# Designing a minibinder against a trypanosome cytidine deaminase

Let's begin with a glutamate. It sits on a helix of our target, the putative cytidine deaminase of Trypanosoma brucei, a negative charge in a patch rich in alanines, prolines and aromatic rings.

Here is the target: MQCSSLKTGCLKLLSQLPEGLQQAGRTAVSAHQRSYCPYSNFAVGAALLHDDGKVTSGCNYETCVYKGTCAEACAIVKANMDGYRTAQAVAIYGRSVLPTAAAAAADATVPPCGFCRQLLAEVADLSGNMNDFLVVLVTFDQEHARLFRLSELLPQPFGPSSIGMDVAALATGEHSRCPGTF

And here is our starting binder, with three helices: GKRYSKKELEYLAQQAKNYLWYYMQRLSGYDQDDFKEDYDKAERQYEITQEALENKDYEALQEIVDYYQN

Modelled complex:
């Protein structure tokens, strides 16, 4: 099942999603366990599903003086380091790290924040799938997911194509402006 | 549950309040109607916790901490 054919807005069993999306969801869950979140007590993992079936992940890293880096941003940076600038989807899982999870419903989900929606829009634009890029929100109980199109979460997306850039060249090329190293 | 000192209650409730604040920020947004119920629940709990901390209401703080500790 291709990502473009999936219905959004309702709960689905994670185990019934296409295998790549299942893997991304489970990877986001695994990644949240590595979170550095001593200030918020809110651990988040994110995983990008690439066209070749590989999954790249990240988790949030916080600081005491400035805003931290969200899991989605960390996954994007890691993916770029691994040679991936495009993706079909992102999966996100977040939970409290406090001893009890009684404050969260079993089907609670964690959407990307506004800043991370814009970062994901950059990826979707480079991928040529701005209208189809899927956001998989794994429920607190890890058994289900709520699916959204990124375009449903960011109604006026902005990316390199919006200013006339050649996104195919950006997605696969080495950058041309960094002196002497790449 | 476990009985905590006044200092411990304030600390643990503050930790819960911090979690609720960050959770609310992820749930907020003008196109986030699908998350409204979760947001409203978190906001109510945040306000209850904030008020208990401000008023030094240790009976309420004990109940809040018990909710988050088990």
């Amino acid at each position: 099942m291709q990502c473009s054919s999936l219905k959004t807005g309702c709960l689905k069993l994670l185990s019934q999603l296409p295998e790549g999306l299942q893997q991304a969801g489970r990877t986001a869950v695994s990644a949240h366990q590595r979170s550095y979140c001593p200030y918020s007590n809110f651990a988040v993992g994110a995983a990008l599903l690439h066209d070749d079936g590989k999954v790249t992940s990240g988790c949030n890293y916080e600081t005491c003086v400035y805003k931290g880096t969200c899991a989605e941003a960390c996954a994007i940076v890691k993916a770029n380091m691994d040679g991936y600038r495009t993706a079909q989807a992102v999966a996100i899982y977040g939970r409290s790290v406090l001893p009890t999870a009684a404050a969260a419903a079993a089907d609670a989900t964690v959407p990307p924040c506004g800043f991370c929606r814009q970062l994901l829009a950059e990826v979707a634009d480079l991928s040529g799938n701005m209208n189809d890029f899927l956001v998989v929100l794994v429920t607190f109980d890890q058994e289900h997911a709520r699916l959204f199109r990124l375009s449903e979460l960011l109604p006026q997306p902005f990316g390199p194509s919006s200013i006339g850039m050649d996104v195919a060249a950006l997605a696969t090329g080495e950058h041309s402006r960094c002196p002497g190293t790449f | 549950g476990k009985r905590y000192s006044k200092k411990e209650l304030e600390y643990l409730a503050q930790q819960a309040k911090n979690y609720l604040w960050y959770y609310m920020q992820r749930l907020s947004g003008y196109d986030q109607d699908d998350f409204k119920e979760d947001y409203d629940k978190a906001e109510r709990q945040y306000e209850i916790t904030q008020e208990a901390l401000e008023n030094k209401d240790y009976e309420a703080l004990q109940e809040i901490v018990d909710y988050y500790q088990n």

Every structure and binding outcome you will meet is computed, and none is measured. Each trial makes swaps in the parent, the best binder so far, and is compared with it. At the outset, the parent has no reliably modelled position on the target.

## Trial 1: Q15M and S28F

If you make Q15M in helix 1 and S28F in the following loop, predicted binding goes down. Both replace polar side chains with greasy ones, but neither binder docks convincingly, so contacts cannot tell us why. We keep the parent.

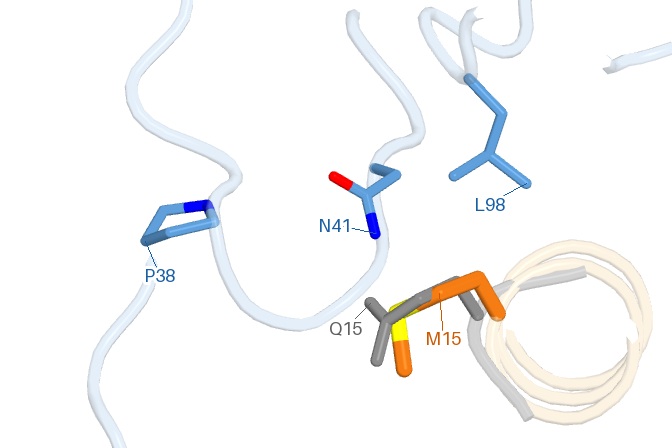
Q15M near target P38, N41 and L98, with the old side chain gray, the new one orange and target residues blue. In every panel, a dashed line is a polar contact in that particular model; the text goes by what most predictions agree on, which may be fewer bonds.

## Trial 2: Y19F

Carrying Y19F, the binder is about unchanged in predicted binding. This helix 1 ring loses its hydroxyl, the placement remains uncertain, and the parent stays.

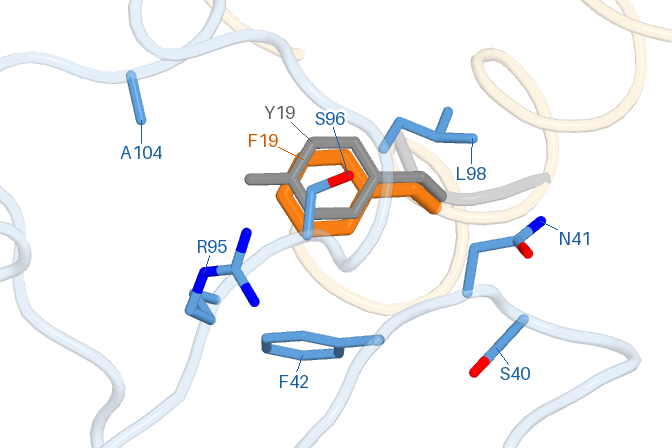
Y19F with target S40, N41, F42, R95, S96, L98 and A104.

## Trial 3: R26V and F35Y

With R26V in helix 1 and F35Y in helix 2, modelled association is less favorable than the parent's. A positive charge goes and a hydroxyl arrives, but we still have no trustworthy interface to read. Neither swap is kept.

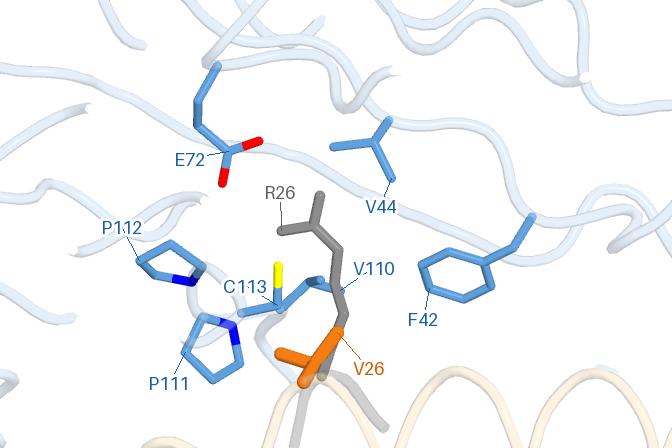
R26V with target F42, V44, E72 and V110 through C113.

## Trial 4: Y19F, K41R and Q69M

Under Y19F, K41R and Q69M, one in each helix, predicted affinity moves upward, and a credible pose appears. Binder F19 rests against target F42 and S96, and its backbone hydrogen-bonds to that of target S40. Binder M69 lies on target P99, while binder R41 finds no lasting partner. Y19F alone changed little, so the gain presumably needs at least one companion. All three enter the new parent.

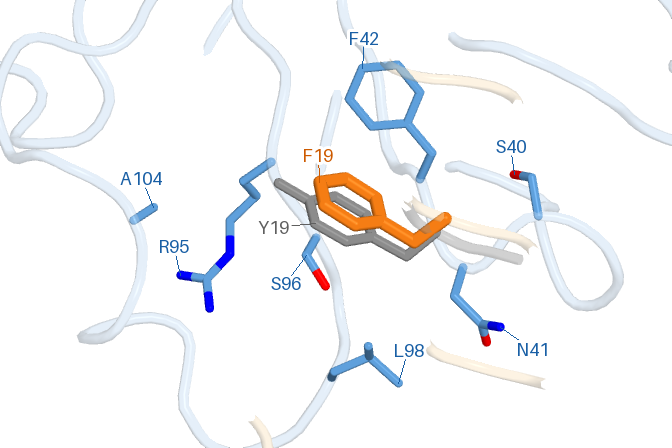
Y19F amid target S40, N41, F42, R95, S96, L98 and A104.

## Trial 5: Y68W

Make Y68W in helix 3, and computed binding goes up. The tyrosine holds target T100 through backbone hydrogen bonds. Tryptophan keeps the backbone pairing and also covers target L98, so the larger ring probably helps by burying that leucine. Elsewhere, binder Y23 gains contact with target F42 and T109. We carry W68 forward.

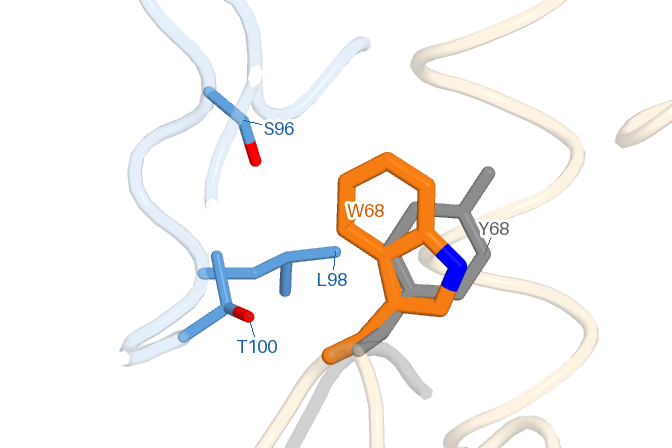
Y68W beside target S96, L98 and T100.

## Trial 6: A16L and R26I

Carrying A16L and R26I, both in helix 1, the binder is severely impaired in predicted binding and loses its defined pose. Look at the parent's R26: it lies along target F42, V44 and V110, hydrogen-bonds to the P111 backbone, and forms a salt bridge with our glutamate, E72. Isoleucine cannot supply those polar bonds. That is a likely cause, though enlarging binder A16, which only grazes target L98, may also hurt. We discard both.

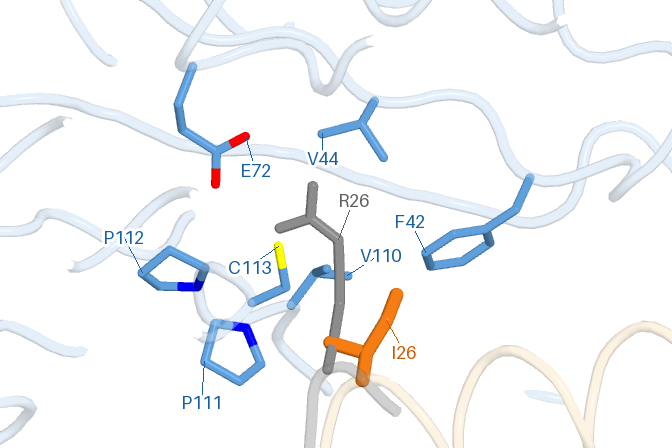
R26I with target F42, V44, E72 and V110 through C113.

## Trial 7: Q32D and E37K

With Q32D in the loop after helix 1 and E37K in helix 2, predicted association is favored over the parent's. The glutamine merely brushes target E152, whereas aspartate makes a salt bridge with target R146. Binder position 37 makes no stable contact either way. The new charge pair is the natural explanation, although binder N18 also gains contacts with target Y39 and S40. Both swaps are kept.

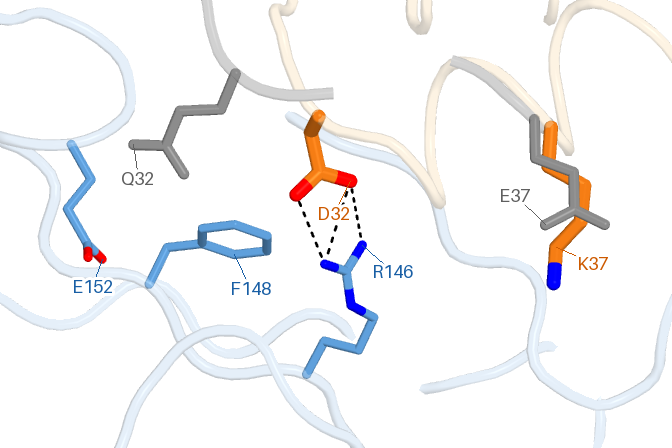
Q32D and E37K with target R146, F148 and E152.

## Trial 8: Y23W and E59D

Under Y23W in helix 1 and E59D in helix 3, expected affinity rises. Like tyrosine, tryptophan touches target F42 and F140 and hydrogen-bonds to the T109 backbone, but it trades target V110 for A102 and A108. Its broader ring may fit that alanine-rich loop better. Binder position 59 has no steady partner before or after, though its swap could contribute indirectly. This becomes the parent.

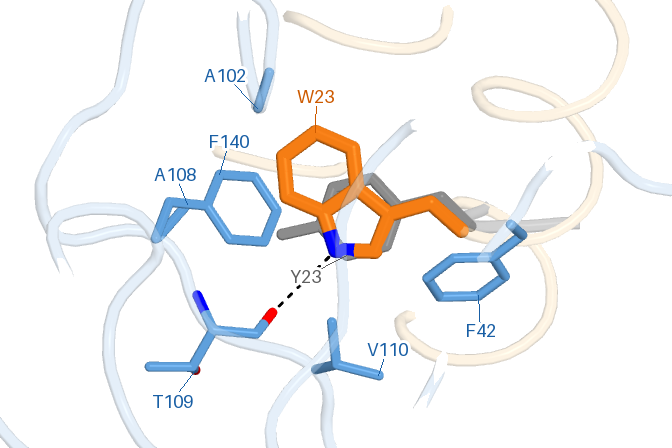
Y23W among target F42, A102, A108, T109, V110 and F140.

## Trial 9: Q15R, L27M and R41K

If you make Q15R and L27M in helix 1 and R41K in helix 2, predicted binding drops sharply. Binder position 15 gives up target L98 and gains a hydrogen bond to target N41, while binder N18 loses its own. Methionine, like leucine, meets target P111. The lysine only skims target A104, where arginine leans on A105. These modest shifts hardly explain so large a fall. The parent stands.

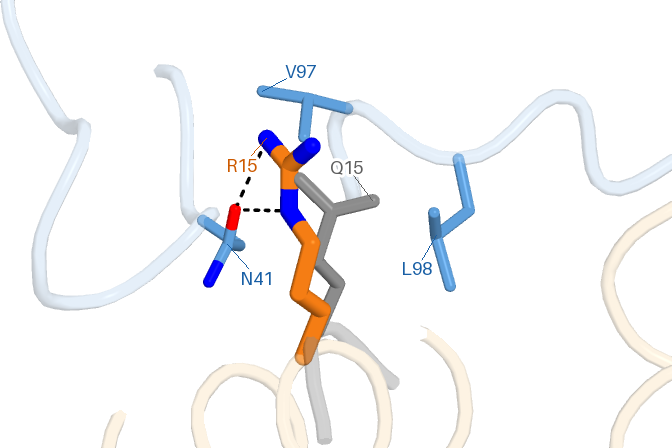
Q15R near target N41, V97 and L98.

## Trial 10: D34N and Y67A

Carrying D34N in helix 2 and Y67A in helix 3, the binder is weaker in modelled binding. Neutral asparagine loses the salt bridge to target R146 and settles against F148. Alanine retains the backbone bond to target T100 but sheds the tyrosine's other contacts with that loop. Binder Y30 also lets go of target P111 and P112. Either swap could be responsible, and we keep neither.

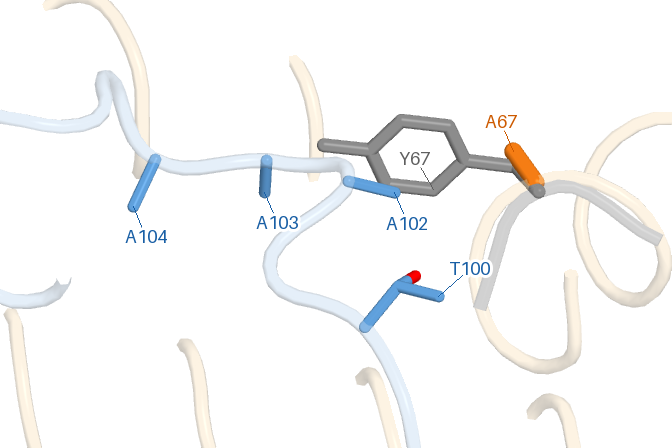
Y67A beside target T100, A102, A103 and A104.

## Trial 11: A16V, N18F and R26H

With A16V, N18F and R26H, all in helix 1, predicted association is strongly disfavored, and no reliable pose survives. Phenylalanine cannot reproduce binder N18's hydrogen bonds to target Y39 and N41. Histidine, shorter than arginine and mostly neutral, is a poor partner for target E72. Valine adds bulk near target L98. We cannot divide the blame, and the parent stays.

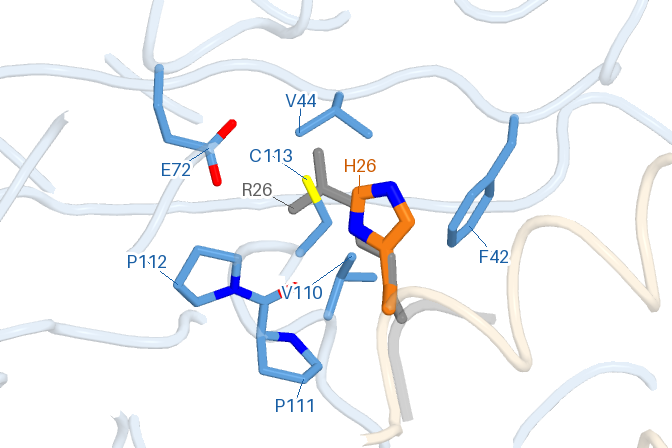
R26H with target F42, V44, E72 and V110 through C113.

## Trial 12: L27N, D32E and Y67W

Under L27N in helix 1, D32E in the loop and Y67W in helix 3, computed affinity falls steeply, and the placement becomes uncertain. Asparagine puts a polar group where leucine covers target P111. Glutamate lengthens the acid that pairs with target R146, and tryptophan alters the ring lying on target T100 and A103. Any of these might spoil the fit, so all are dropped.

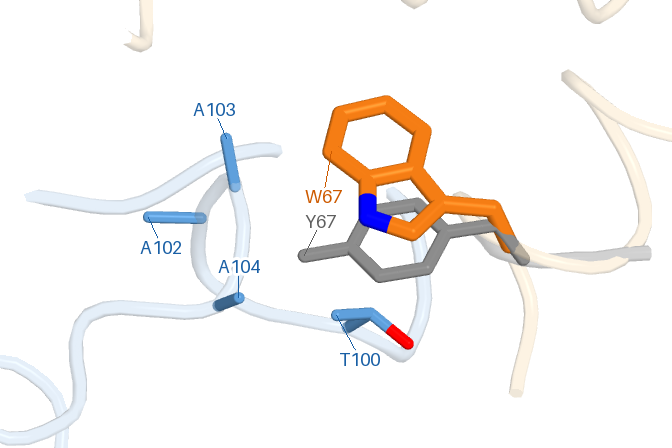
Y67W with target T100, A102, A103 and A104, the variant overlaid on the parent's pose.

## Trial 13: L12I, F35W and Y67K

Make L12I, F35W and Y67K, one per helix, and predicted binding roughly stays put. Isoleucine sits more fully on target L98. Tryptophan keeps the phenylalanine's contacts with target P111, L137 and F148, adding L153 and a hydrogen bond to T109. Lysine retains only the backbone bond to target T100. Gains and losses may cancel, and the parent remains.

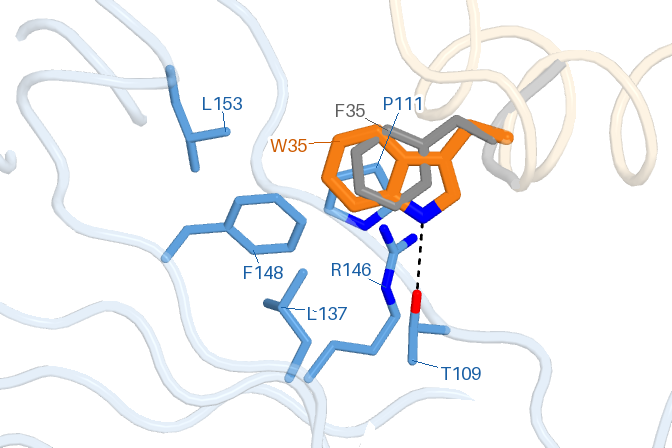
F35W among target T109, P111, L137, R146, F148 and L153.

## Trial 14: A16I and N18M

Carrying A16I and N18M in helix 1, the binder is greatly impaired in predicted binding. Methionine still touches target S40 but loses the hydrogen bonds to Y39 and N41. Isoleucine presses on target L98, while binder W68 loses that contact. Crowding may therefore add to the cost of the missing bonds. Both are set aside.

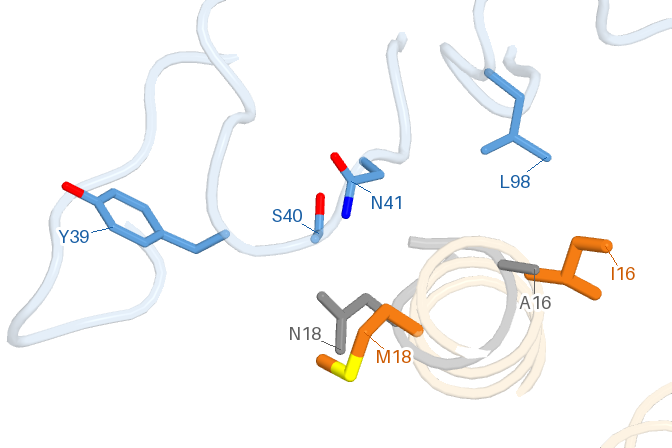
N18M and A16I with target Y39, S40, N41 and L98.

## Trial 15: Y22A and D34N

With Y22A in helix 1 and D34N in helix 2, modelled association is less favorable than the parent's. Alanine still meets target F42, but loses the tyrosine's contact with S40. As in trial 10, binder position 34 trades target R146 for F148, and binder Y30 releases target P111 and P112. The repeat casts suspicion on D34N without isolating it. We keep the parent.

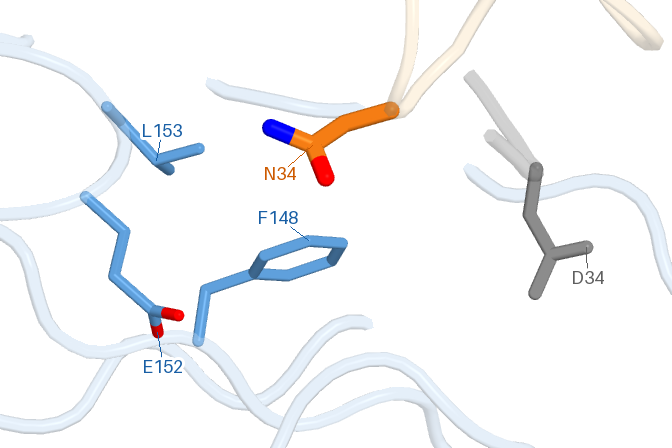
D34N with target F148, E152 and L153, the parent overlaid on the variant's pose.

## Trial 16: L12Y and Y67A

Under L12Y in helix 1 and Y67A in helix 3, predicted affinity barely moves. The new tyrosine rests on target L98, which leucine hardly reaches, and alanine keeps only the backbone bond to target T100. So the ring at binder position 67 seems dispensable, unless the added contact compensates. That further implicates D34N in trial 10. The parent is retained.

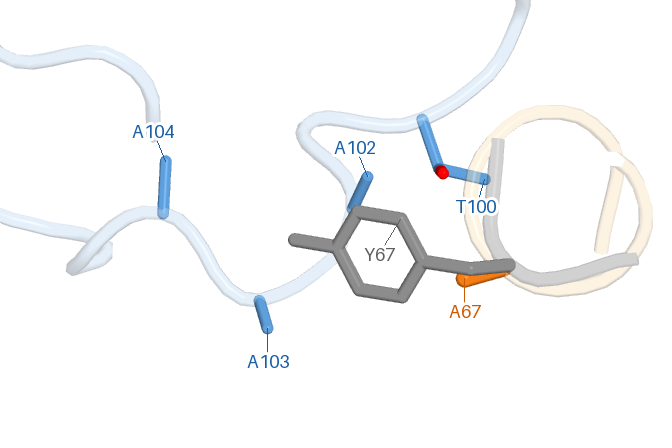
Y67A against target T100, A102, A103 and A104.

## What this target wants

Our best design comes from trial 8: GKRYSKKELEYLAQQAKNFLWYWMQRLSGYDDDDFKKDYDRAERQYEITQEALENKDYDALQEIVDYWMN

It carries Y19F, Y23W, Q32D, E37K, K41R, E59D, Y68W and Q69M. Its interface is confidently modelled, and its predicted binding far exceeds that of the starting binder.

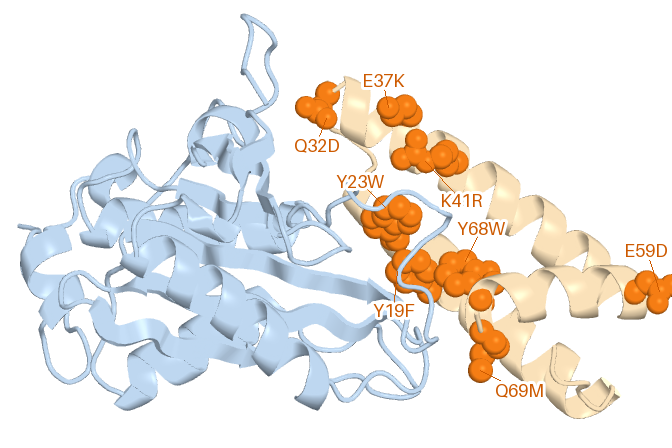
The final complex, with the target pale blue, the binder pale orange and side chains changed from the start as orange spheres.

So what do the predictions favor? First, aromatic rings on nonpolar surfaces. Binder F19, Y22 and W23 gather around target F42, while binder L27, Y30 and F35 cover target P111. Binder W68, our only improvement from a lone swap, spans target L98 and the T100 backbone, with binder M69 next door on target P99.

Second, they favor well-placed polar partners: arginine at binder position 26 for target E72, aspartates at 32 and 34 for target R146, and asparagine at 18 for target Y39 and N41.

Every variant that replaces binder R26, N18 or D34, or enlarges A16, is predicted to bind worse. Those swaps always come with others, so treat them as cautions. Binder positions 12, 35 and 67 look more forgiving in some combinations. The predictions favor broad nonpolar contact, provided you don't give up the salt bridges and hydrogen bonds to get it.